Interviewer: A phenylalanine on one strand of this site offers a binder both its ring and its backbone. It belongs to our target, a PaaI family thioesterase from Cellvibrionales.

The target sequence is: MMNPESFNKDDQDNLPGLLGIKVLEVGKSRLVAKLDVTRKHMAINGYLHAGSVISLADSSAGYGCMANLPEDATGFTTIEIKSNLLGTVTKGTVRCVASCIHSGRTTQIWECEVISEDSKKMLAKFSCTQLILYR

The starting nanobody is: EVQLVESGGGLVQPGGSLRLSCTTSTSLFSLNTVGWYRQAPGKQRELVASINRSGSTAYADSMKGRFTISRDNARNTVFLEMNNLTTEDTAVYYCNAIRGEGSTTWFFYWGQGTQVTVSS

Predicted complex (target, then binder):
């Protein structure tokens, strides 16, 4: 089973690392990650950029899928993402809980809830479809 | 498409050391992550250590301080140095590689494994 340290170290030189995304928990059909908001995460209007939120959720769902691949699978690809942006913040810690709501042989559907830790405000609901690849 | 060949396993006494090698059929620069996993009889396969393209490493908590992962880019080889081995380290050790393709696709490759047996 992959662990938070391996995800965080493996991606530290890539986009998740650039954004400071940290995996906190890896579970069966669930993954928790966080992002500590800095100025570089902001959009021009001074609020958390939608792309920062989407990157946190997409990374969380992708890591969740990686940790929960069927035994005989050889890979996966993301074929759809959708995000409803429901709120924002200017500071603090943002938490993402990714949950696998469907796991079939050829597809997995992951949903993410993105919440401000301080205010408990819902920032986004995210969904994606992963196509599971075999030889 | 990517082949991984493990070597260096064998029988060793408790307290001993082994160095495992994983040679890849492609440049290590084309692989996002190479790692070592192990599977003891009756147990699930577990991460031992991984190293990414830039050389950053990660270890399972129980292996920290005893095991070291490293890479030799010229030889397309990733090493696992295992020190102070105990009978609990007895397992088949597998090399794994992760390669991204395009912007959304990830492939996972496994070697055939090399047996490590720690016994007095």
């Amino acid at each position: 089973m992959m662990n938070p340290e391996s995800f965080n170290k493996d991606d530290q030189d890539n986009l998740p690392g650039l954004l400071g995304i940290k995996v906190l928990e890896v579970g069966k059909s669930r993954l928790v990650a966080k992002l500590d908001v800095t100025r570089k995460h902001m959009a021009i209007n001074g609020y958390l950029h939608a792309g920062s939120v989407i990157s946190l959720a997409d990374s969380s769902a992708g890591y969740g899928c990686m940790a929960n691949l069927p035994e005989d699978a050889t890979g996966f690809t993301t074929i759809e993402i959708k995000s409803n942006l429901l709120g924002t913040v200017t500071k603090g810690t943002v938490r993402c809980v990714a949950s696998c709501i469907h796991s079939g042989r050829t597809t997995q559907i992951w949903e993410c809830e993105v919440i401000s830790e301080d205010s408990k405000k819902m920032l986004a609901k995210f969904s994606c479809t992963q196509l599971i690849l075999y030889r | 498409e990517v082949q991984l060949v493990e070597s260096g396993g064998g029988l060793v006494q408790p307290g001993g050391s082994l160095r495992l090698s994983c040679t890849t059929s492609t440049s290590l620069f084309s692989l996002n992550t190479v790692g070592w996993y192990r599977q003891a009889p009756g147990k699930q396969r577990e991460l031992v250590a991984s190293i990414n393209r830039s050389g950053s490493t990660a270890y399972a908590d129980s292996m920290k301080g005893r095991f070291t992962i490293s890479r030799d880019n010229a030889r397309n080889t990733v090493f696992l140095e295992m020190n102070n081995l105990t009978t609990e380290d007895t397992a088949v050790y597998y090399c794994n590689a992760i390669r991204g393709e395009g912007s959304t696709t990830w492939f996972f490759y496994w070697g055939q494994g090399t047996q490590v047996t720690v016994s007095s």

How do they meet?

Designer: The binder's CDR3 loop runs along that strand around target F76, while CDR2 faces the target's N-terminal region. Every structure and binding outcome here is a computational estimate, and none has been measured. Each design builds on the best so far, which we call the reference.

Interviewer: I only have budget for changes that improve binding. Does T104I in CDR3 qualify?

Designer: It doesn't; predicted binding goes down. Binder T104 hydrogen-bonds to target T77 and pairs backbones with target T78. Isoleucine keeps the branched shape but lacks the hydroxyl, which may be the cost, though there is no reliable bound model to check.

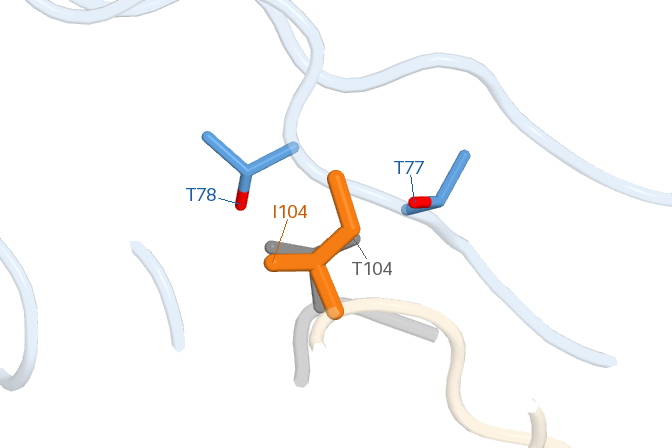
T104I beside target T77 and T78, with the old side chain gray, the new one orange and target residues blue. Here and below, any dashes link polar atoms that lie close in one sampled model; only those that persist from model to model count as bonds in the text.

Interviewer: Is F107L with F108H better, worse or the same as the reference?

Designer: Worse, by prediction. In CDR3, F107 touches target L133, and F108 covers target M66, L69, G75 and F76. Smaller or more polar replacements probably suit this greasy surface less, but their placement is uncertain and neither can be blamed alone.

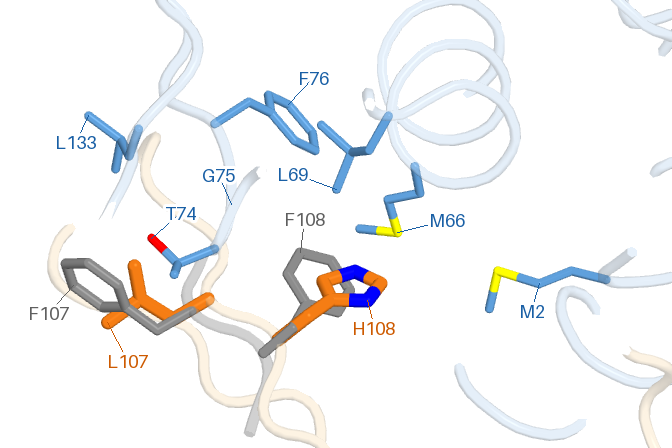
F107L and F108H near target M66, L69, F76 and L133.

Interviewer: Classify T105N for affinity: enhancing, neutral or detrimental?

Designer: Detrimental, as modelled. Binder T105 rests against target T77 and hydrogen-bonds to it. Asparagine is also polar, but lacks the branching that favors an extended backbone. That explanation is tentative, since no dependable complex emerges.

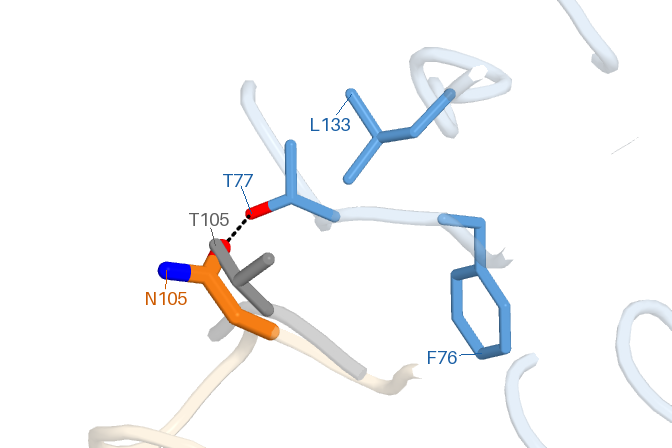
T105N beside target F76, T77 and L133.

Interviewer: Would W106Y be expected to raise or lower binding?

Designer: Raise it, most likely, so this becomes the reference. Both rings lie against target M66 and F76, and the backbone hydrogen bond to F76 stays. The smaller ring may fit more comfortably, but the unchanged contacts don't explain the gain.

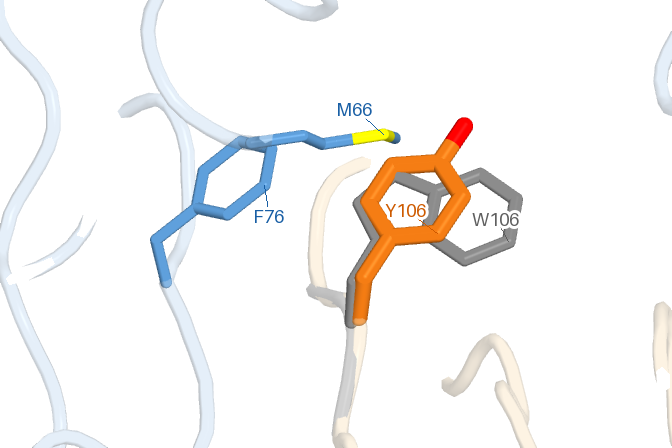
W106Y against target M66 and F76.

Interviewer: Does Y106W with F108L earn a place in my budget?

Designer: No, computed binding falls. Tryptophan keeps the contacts at 106 but undoes the previous improvement. Leucine still reaches target M66 and L69, yet loses G75 and F76, and some CDR2 packing disappears too. Leucine's own share of the decline is unclear.

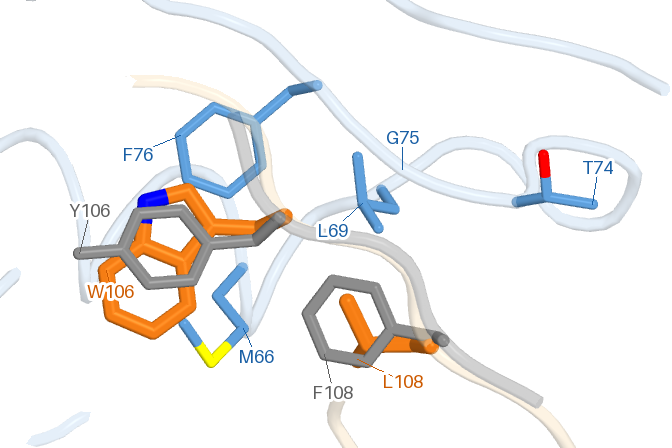
Y106W and F108L near target M66, L69, G75 and F76.

Interviewer: How does T33V in CDR1, together with Y106W, compare with the reference?

Designer: It is predicted to be far worse. Binder T33 sits against target D10, and Y106 against target M66 and F76. Tryptophan is already the poorer choice at 106, but without a trustworthy structure the size of the drop is unexplained.

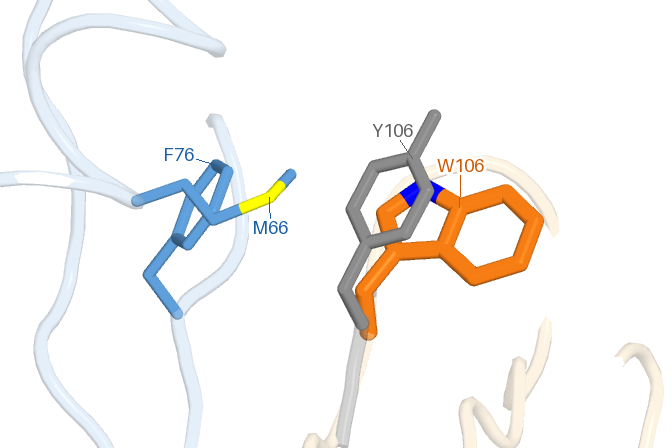
Y106W beside target M66 and F76.

Interviewer: How would you classify T105L with F107T?

Designer: Strongly detrimental to predicted affinity. Leucine cannot make binder T105's side-chain hydrogen bond to target T77, and threonine offers target L133 less nonpolar surface than phenylalanine. Either could matter; the binder cannot be placed with confidence.

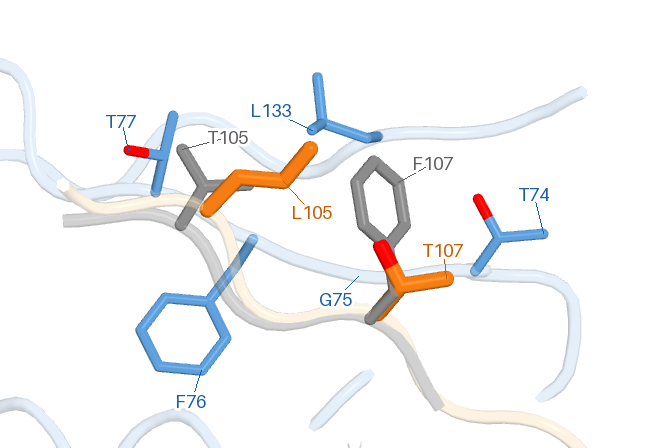
T105L and F107T near target T74, F76, T77 and L133.

Interviewer: Should T104Q with F108L raise or lower binding?

Designer: Lower it, the prediction says. Glutamine keeps the bonds from the binder's backbone to target T77 and T78, but loses those from threonine's hydroxyl. Leucine's packing shrinks to target L69. Both losses plausibly contribute.

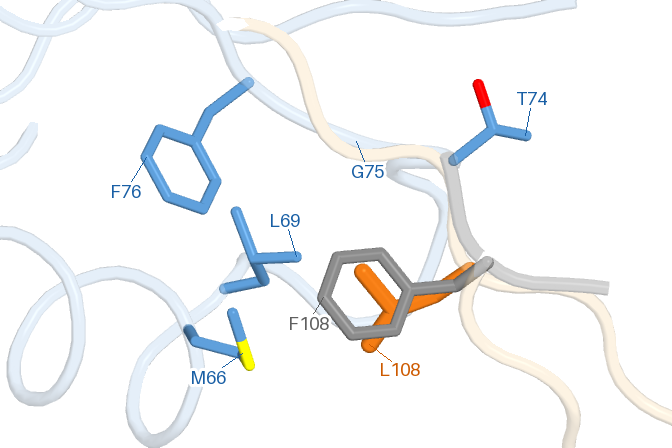
F108L among target M66, L69, T74, G75 and F76.

Interviewer: Does F107W qualify as an improvement?

Designer: It qualifies; modelled binding goes up, and W107 joins Y106 in the reference. Phenylalanine touches only target L133, whereas tryptophan also spans T74, G75 and R135. Binder Y109 now leans on target R135 too. The broader ring seems to cover surface previously left unused.

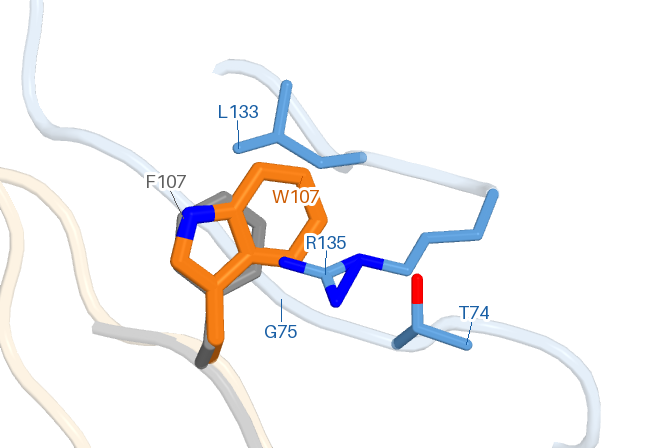
F107W beside target T74, G75, L133 and R135.

Interviewer: Is T57L with Y109L better, worse or the same?

Designer: Predicted to be worse. Position 57 in CDR2 only grazes target K9 either way. In CDR3, Y109 hydrogen-bonds to target R135 and lies against it, while leucine finds no lasting contact. That loss is the likelier cause, though the pair doesn't isolate it.

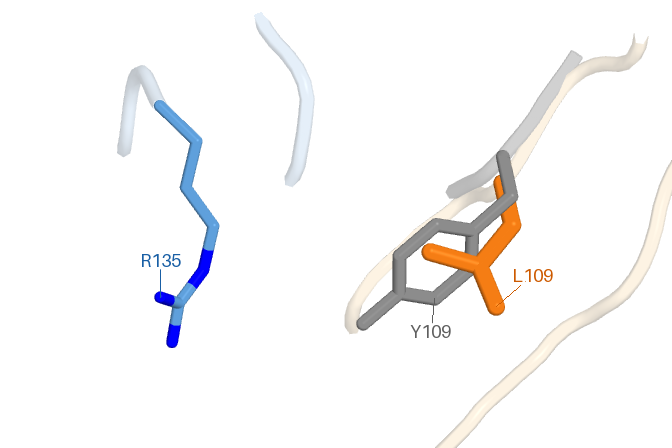
Y109L beside target R135.

Interviewer: Is N52Y in CDR2 enhancing, neutral or detrimental?

Designer: Detrimental, as computed. Asparagine hydrogen-bonds to the backbone of target K9 and D10; tyrosine keeps only the bond to D10. The binder shifts, gaining framework contacts but losing the bonds from its S54 and S56 to target D13 and Q12. The ring is probably too bulky here.

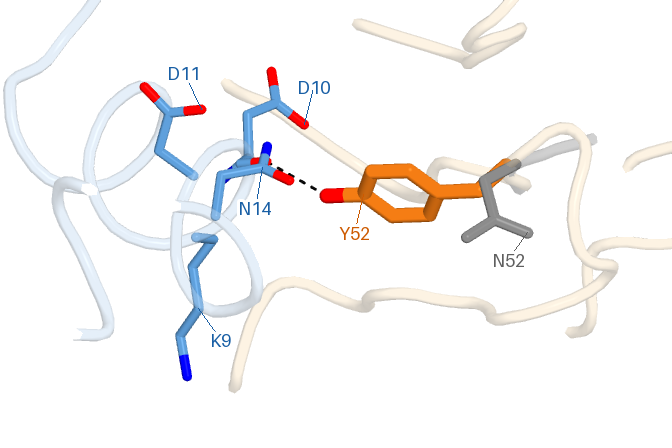
N52Y near target K9, D10, D11 and N14, with the old binder laid onto the new pose.

Interviewer: Which way would you expect A58Y to move binding?

Designer: Up, most likely, and the change carries forward. This CDR2 alanine touches E5, S6 and K9 on a target helix. Tyrosine keeps those and reaches target N3, adding packing and a hydrogen bond. That apparently outweighs losses elsewhere, including binder S54's bond to target D13.

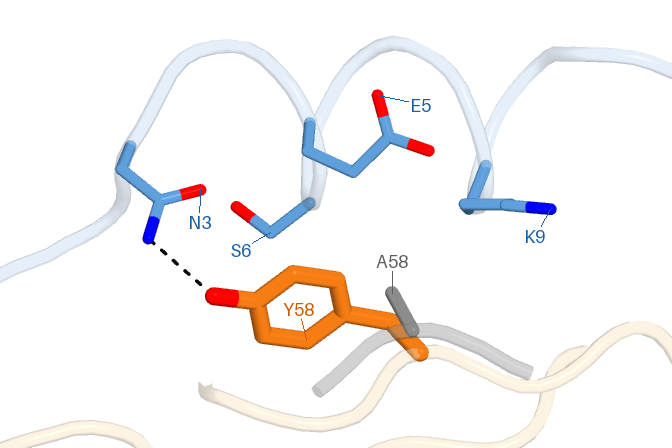
A58Y against target N3, E5, S6 and K9.

Interviewer: Is T33V with S56V worth my budget?

Designer: Yes, predicted binding rises, and both enter the reference. Binder V33 touches target D10 as threonine does. In CDR2, V56 gives up hydrogen bonds to target Q12 and D13 but nestles against K9 and Q12, perhaps using their carbon chains. Binder S54 regains its bond to target D13. Neither valine earns sole credit, but T33V's earlier pairing evidently doesn't rule it out.

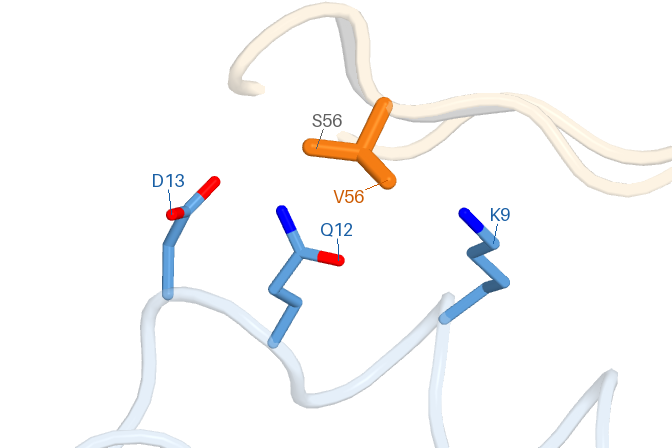
S56V beside target K9, Q12 and D13.

Interviewer: Better, worse or the same for Y58N with W107Y?

Designer: Far worse, by prediction. Asparagine loses target N3, and tyrosine at 107 keeps only target L133. Each loop gives up the reach of a larger ring, which may together account for the steep fall.

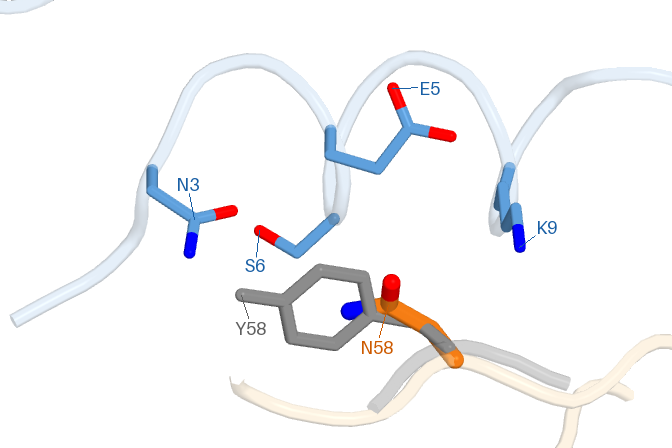
Y58N near target N3, E5, S6 and K9.

Interviewer: What class does F108T fall into?

Designer: Detrimental to modelled affinity. Threonine keeps the backbone pairing with target T74 and adds a hydrogen bond there, but the ring's packing across target M66, L69 and the strand vanishes. Binder W107 also loses target G75. A polar bond seems poor compensation for that hydrophobic cover.

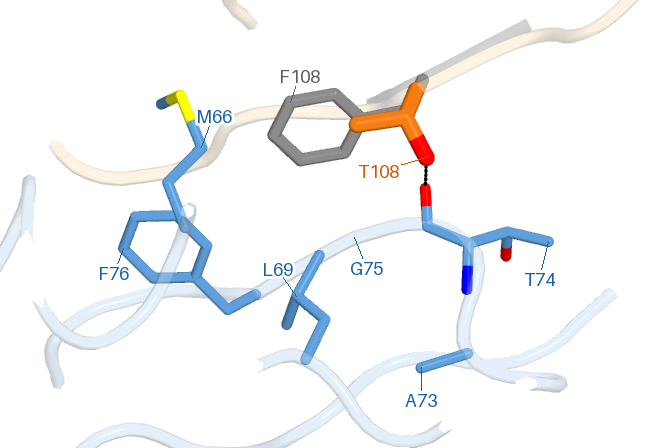
F108T among target M66, L69, T74, G75 and F76.

Interviewer: Would S54T raise or lower binding?

Designer: Neither; predicted binding is about the same, so the reference stays. Both residues hydrogen-bond from CDR2 to target D13, although threonine loses serine's packing there. The shared hydroxyl may be what counts.

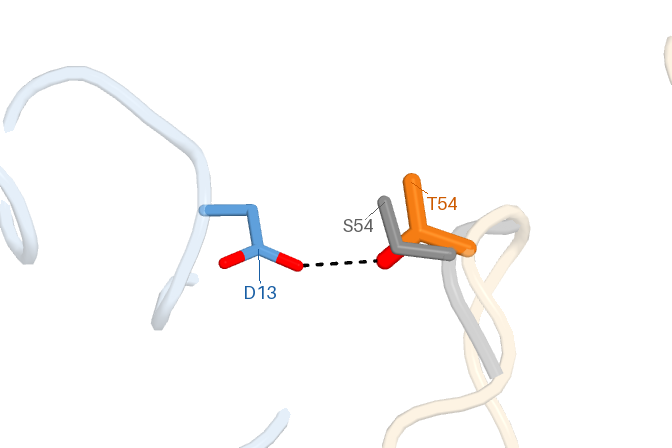
S54T beside target D13.

Interviewer: Which design comes out best overall?

Designer: The one carrying T33V, S56V, A58Y, W106Y and F107W. It is predicted to bind far better than the start, with a confidently modelled interface.

Its sequence is: EVQLVESGGGLVQPGGSLRLSCTTSTSLFSLNVVGWYRQAPGKQRELVASINRSGVTYYADSMKGRFTISRDNARNTVFLEMNNLTTEDTAVYYCNAIRGEGSTTYWFYWGQGTQVTVSS

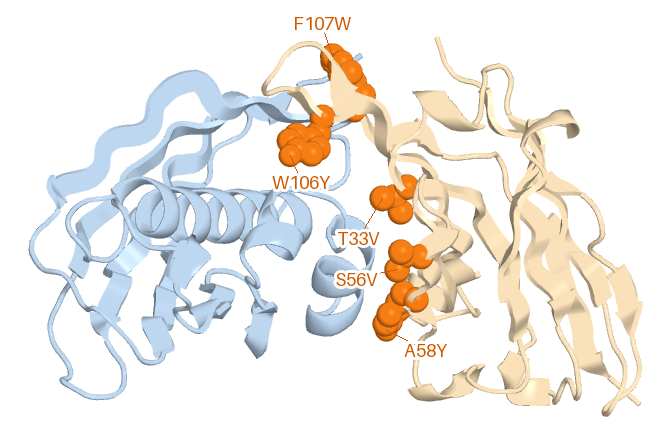
The final complex, with the target pale blue, the binder pale orange and side chains that differ from the start as orange spheres.

Interviewer: So what does this target want from a binder?

Designer: The predictions favor a CDR3 that pairs backbones with the target strand, with threonines at 104 and 105 bonding to target T77. Aromatics follow: tyrosine at 106 against target M66 and F76, tryptophan at 107 reaching target L133 and R135, phenylalanine at 108 over target M66 and L69, and probably tyrosine at 109 beside target R135.

In CDR2, they favor a compact asparagine at 52, a small hydroxyl at 54 for target D13, and tyrosine at 58 along the target helix. Valine at 56 is supported only together with valine at 33 in CDR1.

They disfavor replacing those CDR3 threonines, trading the rings for small side chains, or crowding position 52. Ring size needs choosing site by site, since tryptophan is preferred at 107 but trails tyrosine at 106.